Mutating a Minibinder Against an SCP2 Domain-Containing Protein

The target was an SCP2 domain-containing protein from the Terrabacteria group.

Target sequence: MKLGSLEYLREVARRSNSDKQYRALAKGQYETYTLVLEPQPEKGVKEPIIVGFDCQDGEYVEVWEGSRPTLFTISAPYGIWVEVLRGKLGATKAITMRMLKVQGPFLQLLKGANRVLRWVEILQSIPTEFDGDYARYDIAA

Starting binder sequence: NMSKKEKIKEAKELVEKLLKIFKKDGLDDDDAVEPLKEILIEEFGFDKEEAKAIIEEVLKKMKQ

This is the structural model for those sequences.
């Protein structure tokens, strides 16, 4: 599935909602997210990808394409997201080092580092098609 | 209303947690010091010397 497509977002939600470890770590969480994959035209990624999630008490209750007002907005160039998903860049490291730029209550996000790391592990198992030059790093079924 | 002492305790716990995660990712403790210091200043409101002292205390504890 194409990274950031509605099909991809629904699969993220489905897997996260059925993952017992993630659900336990996310219990009591009432958070909304916007993720921005910034374009890299020189790498064949010409348009931004903007997606969102609504999590209520550890459940993803809505996913969407596009920008909405959310508690967190996390942005980086497309390639940074690829490095996280292919296991070459730790997500907590990327957030702490400001490689993933966070708008919203930053300390709250850092306190949830274990939840973030488990969520990234779930995403790393999804068959994923990347855009442009990053297609050589596609994650196989 | 959190006291200064409670703030320092919370900061130490967060710093220790993040340093453990960074070690698993292969980040050297020395490379983590400056980013963690910035977090303590920006998010907890410590001054530079307070943030440095907190990080140094946590690093010392973790080496024991």
């Amino acid at each position: 599935m194409k990274l950031g497509s509605l099909e991809y977002l629904r699969e993220v939600a489905r897997r996260s909602n059925s993952d017992k470890q993630y659900r336990a770590l996310a219990k009591g969480q009432y958070e909304t997210y916007t993720l921005v994959l910034e374009p890299q035209p020189e790498k064949g990624v010409k348009e931004p990808i903007i997606v969102g999630f609504d999590c209520q008490d550890g459940e993803y209750v809505e996913v969407w394409e596009g920008s909405r007002p959310t508690l967190f907005t996390i942005s980086a160039p497309y390639g940074i997201w690829v490095e996280v998903l292919r296991g070459k860049l730790g997500a907590t490291k990327a957030i702490t080092m400001r490689m993933l730029k966070v708008q919203g209550p930053f300390l709250q996000l850092l306190k949830g580092a274990n939840r973030v790391l488990r969520w990234v592990e779930i995403l790393q198992s999804i068959p994923t098609e990347f855009d442009g030059d990053y297609a050589r790093y596609d994650i196989a079924a | 209303n959190m006291s200064k002492k409670e703030k320092i305790k919370e900061a130490k716990e967060l710093v220790e947690k993040l340093l453990k995660i960074f070690k698993k990712d292969g980040l050297d403790d020395d490379d983590a010091v400056e980013p963690l210091k910035e977090i303590l200043i920006e998010e907890f409101g410590f001054d530079k010397e307070e943030a440095k002292a907190i990080i140094e205390e946590v690093l010392k504890k973790m080496k024991q």

All structures and mutational effects were predicted by computation, and none was measured experimentally.

The first mutant, D25T/F44N, was far inferior to the starting design by the score. Binder Asp25 had grazed target Gly90 and Lys93, and binder Phe44 had rested against target Leu107. The mutant could not be placed reliably on the target, so the cause remained unclear, and the starting design stayed the running best.

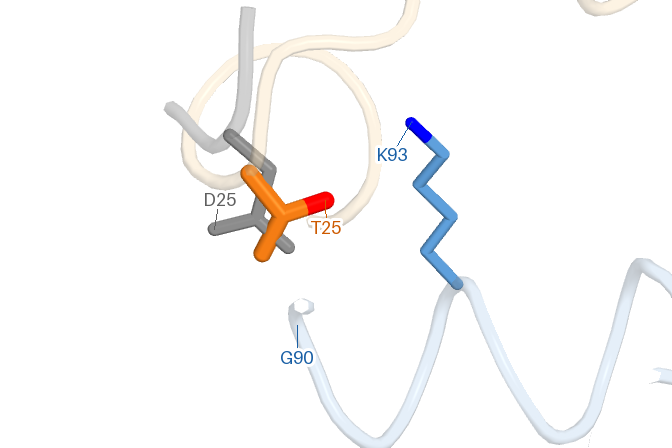
D25T overlaid on the earlier pose near target Gly90 and Lys93, with the old side chain gray, the new one orange and target residues blue. Only one of the repeated predictions is pictured each time, with dashes for its possible hydrogen bonds; some don't hold up in repeat predictions, and the text doesn't count them.

K17M/D25E was expected to enhance affinity and became the running best. On the binder's first helix, Met17 packed against target Lys111, replacing a hydrogen bond to that residue's backbone. Glu25, one methylene longer than aspartate, lay against target Gly90 and Thr92 and hydrogen-bonded to the Thr92 side chain and the backbone of Thr92 and Lys93. That extra reach plausibly helped, although neither mutation was tested alone.

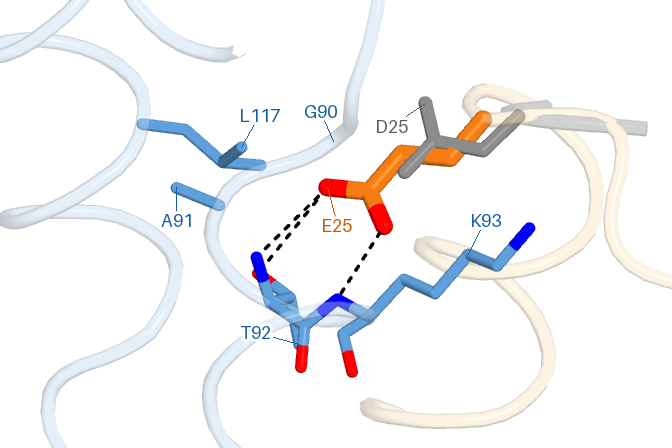
D25E beside target Gly90, Thr92 and Lys93.

With E25I/E43M, the modelled interaction became far weaker than that of the running best. No dependable binding arrangement emerged. An isoleucine side chain could not supply the hydrogen bonds of binder Glu25, a likely cost, while replacing Glu43 may have disturbed its packing with target Phe106 and Leu107.

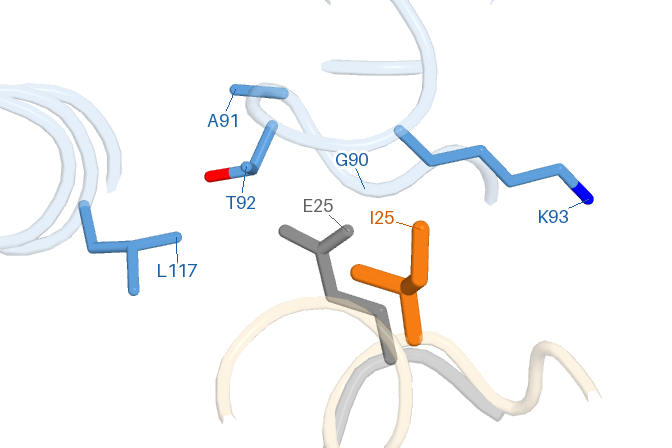
E25I overlaid on the earlier pose near target Gly90, Thr92 and Lys93.

F22L/F44M was superior by the score, and both mutations were carried forward. Binder Phe22 had touched target Thr92 and Thr96, whereas the smaller Leu22 also reached Lys93. On the binder's second helix, Met44 preserved the contact with target Leu107. Aliphatic side chains may have fitted better than rigid rings at one or both sites.

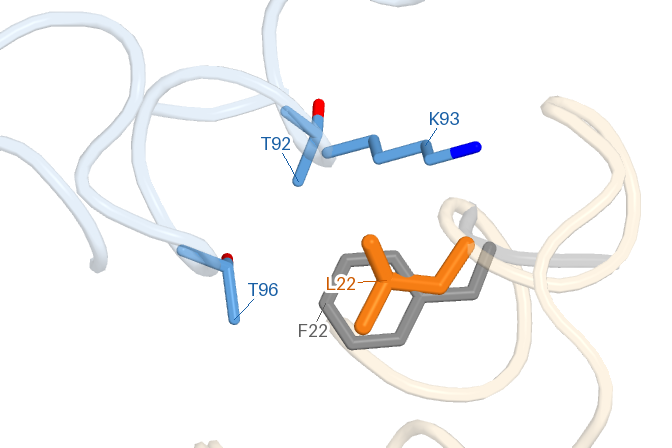
F22L beside target Thr92, Lys93 and Thr96.

E25N/L36Q was expected to reduce affinity greatly. Binder Asn25 lost the hydrogen bonds to target Thr92 and Lys93 and only brushed Leu117, suggesting that it was too short to replace glutamate. Binder residue 36 hardly met target Thr96 in either form, though a polar glutamine there might have unsettled the binder's own packing.

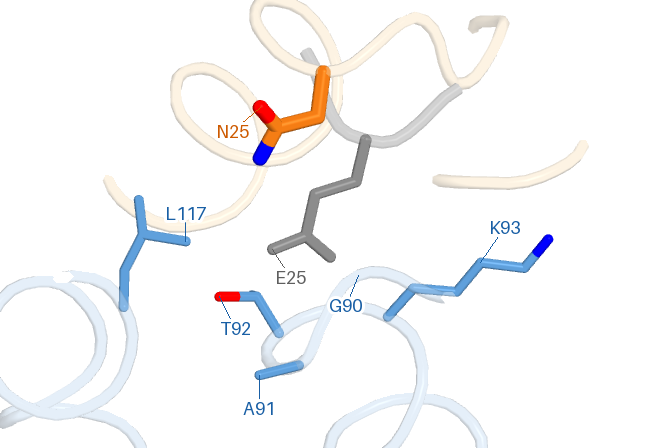
E25N with target Thr92, Lys93 and Leu117.

P35L/E42D left the modelled interaction essentially unchanged and was not adopted. Binder Leu35 kept proline's contact with target Met97 and added Thr96, but the shorter Asp42 gave up the salt bridge to target Arg98. Some packing elsewhere also disappeared, so gains and losses may have cancelled.

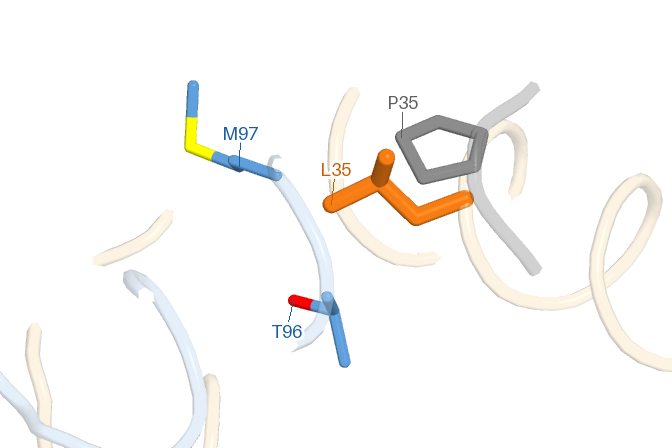
P35L beside target Thr96 and Met97.

The mutant E25P/E42F scored as far inferior. Neither new residue held a lasting contact, so the hydrogen bonds to target Thr92 and Lys93 vanished along with the salt bridge to Arg98. Proline, which lacks a backbone amide hydrogen, may also have distorted the end of the binder's first helix.

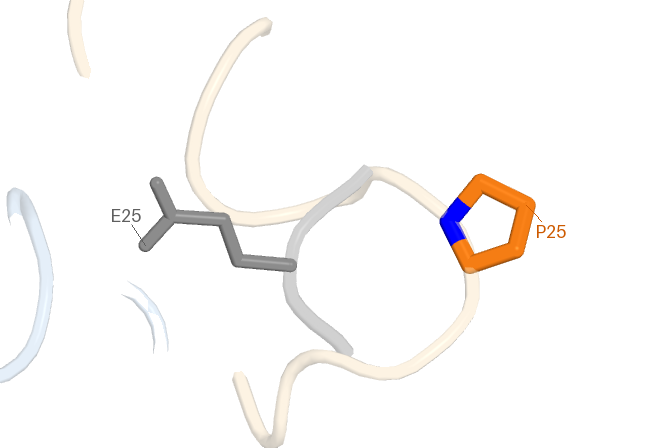
E25P with the old binder overlaid on the new pose and no target residue near enough to draw.

L22R/M44F weakened the modelled interaction. Binder Arg22 still lay against target Thr92 and Lys93 but no longer met Thr96, and binder Glu25 traded its backbone bond with target Lys93 for one with Ala91. The restored Phe44 touched target Leu107 as methionine had. A long, charged residue at position 22 may have shifted the neighbouring hydrogen bonds.

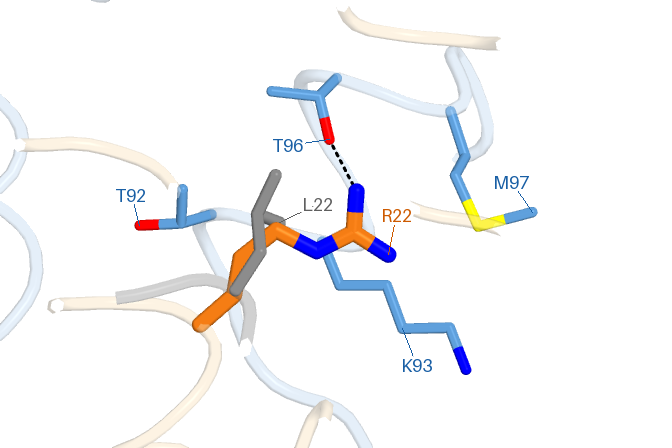
L22R with target Thr92, Lys93, Thr96 and Met97.

Reduced affinity was expected for I21W/I39N. Binder Trp21 kept isoleucine's contacts with target Thr92 and Leu117 but lost Ala113. Binder Asn39 hydrogen-bonded to target Arg98 and the Thr96 backbone, retaining Phe106 but losing Leu110. The new polar contacts apparently did not repay the lost hydrophobic packing, perhaps because polar groups must shed water to pair.

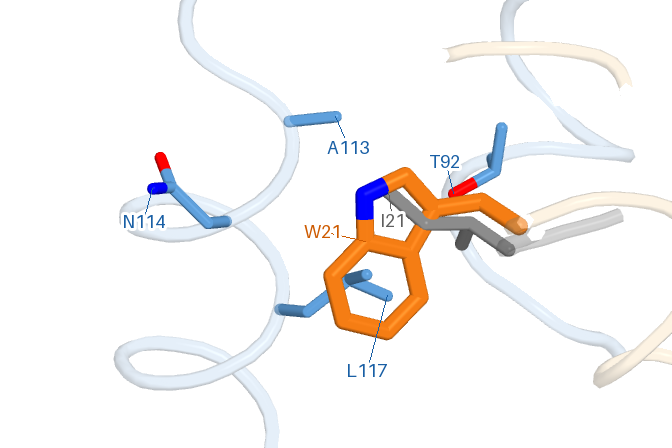
I21W among target Thr92, Ala113, Asn114 and Leu117.

L14M/E25L was far inferior by the score. Binder Met14 stayed against target Lys111 while exchanging Leu110 for Leu107. Binder Leu25 touched only target Gly90 and made none of glutamate's hydrogen bonds, which seemed the more serious loss.

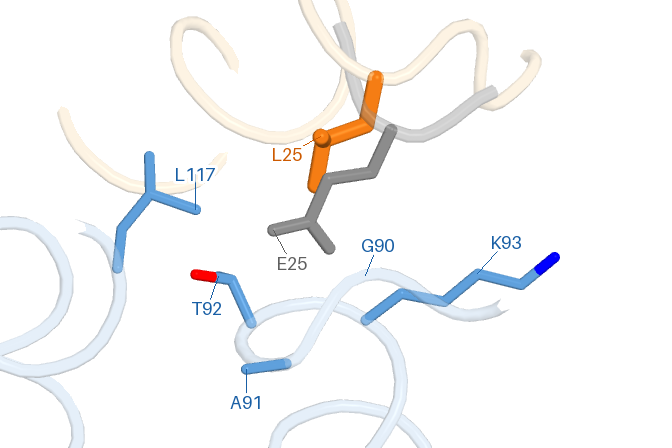
E25L near target Gly90, Thr92 and Lys93.

The modelled interaction got weaker with I21A/E25Q. Binder Gln25 reproduced glutamate's packing and hydrogen bonds, whereas the small Ala21 kept target Thr92 but lost Ala113 and Leu117. The setback was milder than in mutants that broke those bonds, suggesting that length and hydrogen bonding mattered at position 25. The remaining cost could have come from the lost packing or the lost charge.

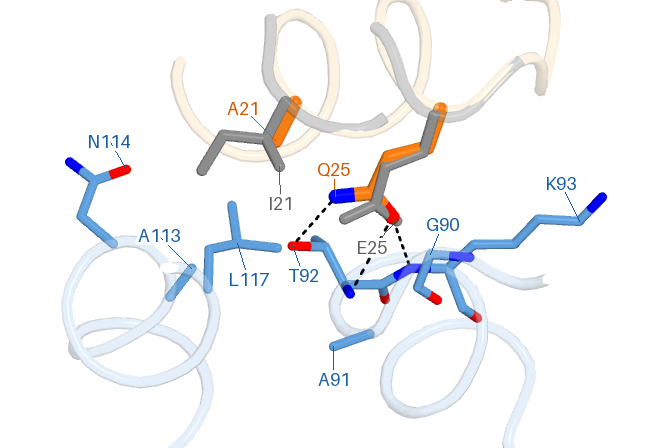
E25Q and I21A with target Thr92, Lys93, Ala113 and Leu117.

E10N/E25A was expected to reduce affinity sharply. Binder Asn10 lost the salt bridge to target Lys111, and Ala25 made no stable contact in place of the bonds to target Thr92 and Lys93. New contacts elsewhere, including a salt bridge from binder Glu43 to target Arg98, did not compensate.

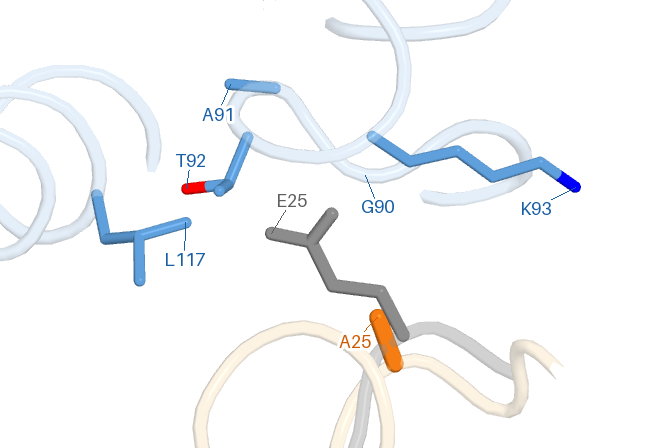
E25A near target Gly90, Thr92 and Lys93.

E10D/L22K proved inferior by the score. Binder Asp10 kept the salt bridge to target Lys111 without glutamate's packing. Binder Lys22 gained a hydrogen bond to target Thr96 but lost leucine's contact with Lys93. As with arginine, a positive charge may have been poorly suited to a site next to that target lysine.

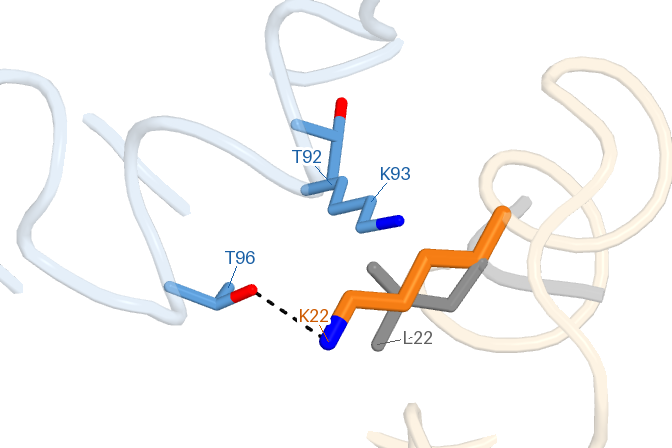
L22K beside target Thr92, Lys93 and Thr96.

E10D/E25L made the modelled interaction much weaker. Binder Asp10 again paired with target Lys111, while Leu25 retained only target Gly90, and binder Leu22 lost target Thr96. Leucine at position 25 had now fared badly alongside different partner mutations, pointing to the missing hydrogen bonds as a common cause.

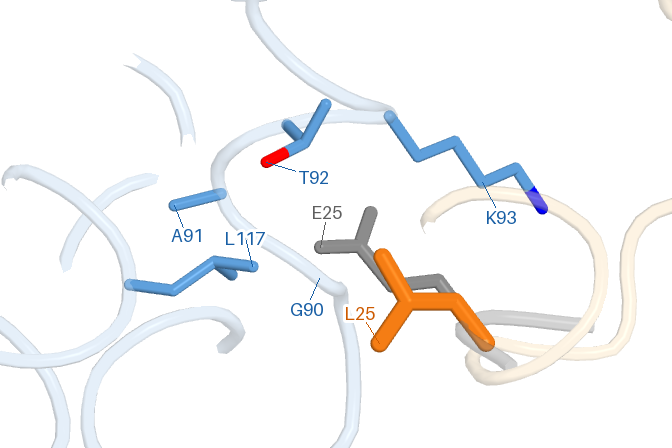
E25L with target Gly90, Ala91, Thr92 and Lys93.

A large reduction in affinity was expected for L22A/E43Q. Its placement on the target was too uncertain for new contacts to be read. Alanine was probably too small to replace binder Leu22 against target Thr92, Lys93 and Thr96, but neutralizing binder Glu43 beside target Phe106 could also have contributed.

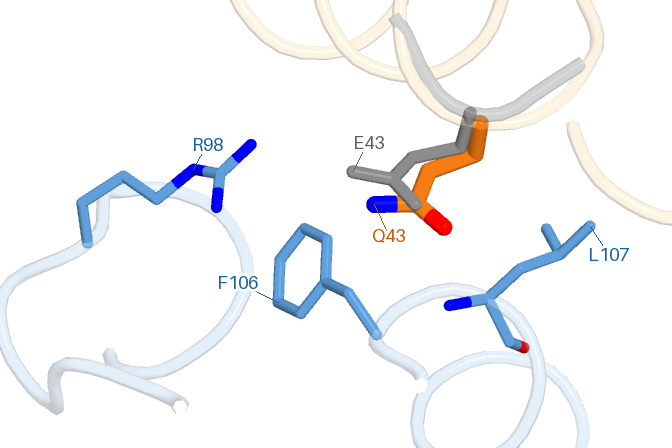
E43Q overlaid on the earlier pose near target Arg98, Phe106 and Leu107.

With I21L/E56M, the modelled interaction got stronger, and this mutant became the running best. Binder Leu21 packed against target Thr92 and Leu117 but lacked isoleucine's contact with Ala113. Residue 56, on the binder's third helix, had no persistent target contact before or after. The contacts did not explain the gain.

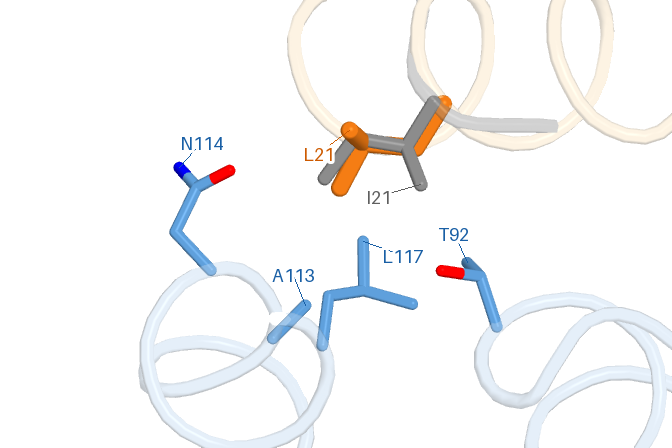
I21L among target Thr92, Ala113, Asn114 and Leu117.

E10I/E42Q scored about level with the new running best and was not kept. Binder Ile10 only skimmed target Lys111, and binder Gln42 formed a hydrogen bond to target Arg98. Both positions had held salt bridges, which therefore appeared dispensable, as exposed ion pairs often are.

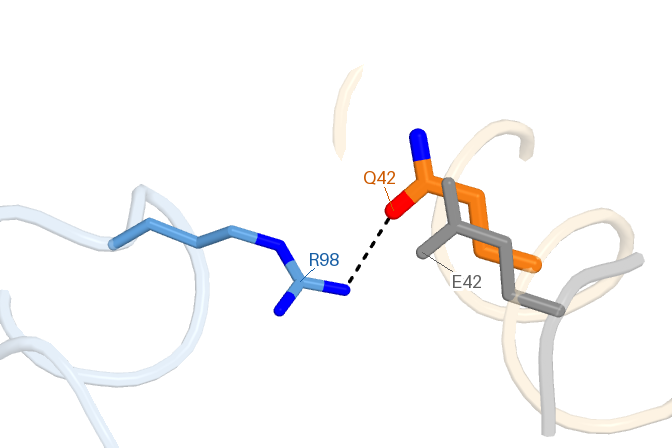
E42Q beside target Arg98.

By the score, L14I/L27R was far inferior. Binder Ile14 exchanged target Leu110 for Leu107, as methionine had. In the binder's loop, Leu27 had lightly touched target Lys93 and Met97, whereas Arg27 pressed a like charge against Lys93. Repulsion and altered packing were both plausible causes.

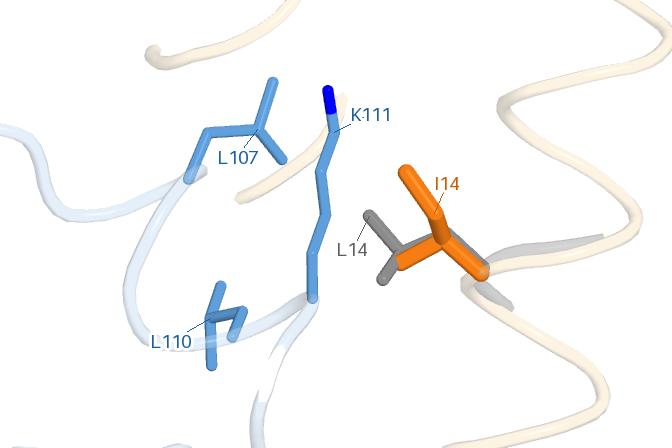
L14I with target Leu107, Leu110 and Lys111.

L22F/E42R was expected to reduce affinity substantially. Binder Phe22 touched the same target residues as leucine, but binder Leu18 lost target Leu110 and binder Leu21 shifted from target Leu117 to Ala113 and Asn114. Arg42 lost the salt bridge to target Arg98. Since mutants with aspartate or glutamine at position 42 had held level, the reversed charge or the bulkier ring probably mattered more than the missing bridge.

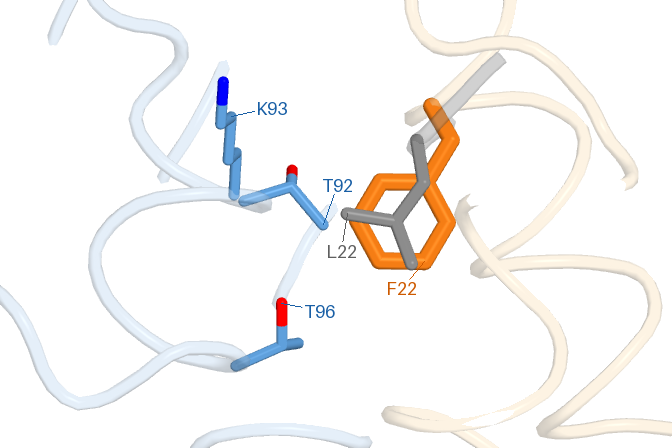
L22F beside target Thr92, Lys93 and Thr96.

The best design overall carried K17M/I21L/F22L/D25E/F44M/E56M. It was far superior to the starting design by the score, and its interface was predicted with confidence.

Final binder sequence: NMSKKEKIKEAKELVEMLLKLLKKEGLDDDDAVEPLKEILIEEMGFDKEEAKAIIMEVLKKMKQ

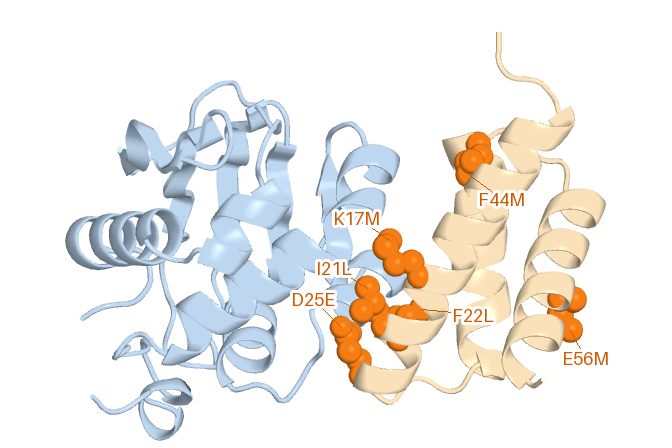
The final complex, with the target pale blue, the binder pale orange and side chains that differ from the start as orange spheres.

Above all, the predictions favored glutamate at binder position 25, long enough to hydrogen-bond with target Thr92 and the Lys93 backbone. Of the alternatives tried, only glutamine preserved those bonds. Nearby, they favored medium-sized aliphatic residues, with Leu21 against target Thr92 and Leu117, and Leu22 against target Thr92, Lys93 and Thr96. Binder Leu14, Met17, Leu18, Ile39, Glu43 and Met44 formed a mostly hydrophobic cover over target Phe106, Leu107, Leu110 and Lys111. Binder Pro35, against target Met97, and the salt bridges from binder Glu10 and Glu42 seemed more open to substitution.

The predictions disfavored short or nonpolar residues at binder position 25, very small or aromatic residues at 21 and 22, and positive charges at 22, 27 and 42, near target Lys93 or Arg98. Mutants in which position 14 or 39 lost target Leu110 also fared poorly. Because the mutations came in pairs, each of these single-position preferences remained an inference.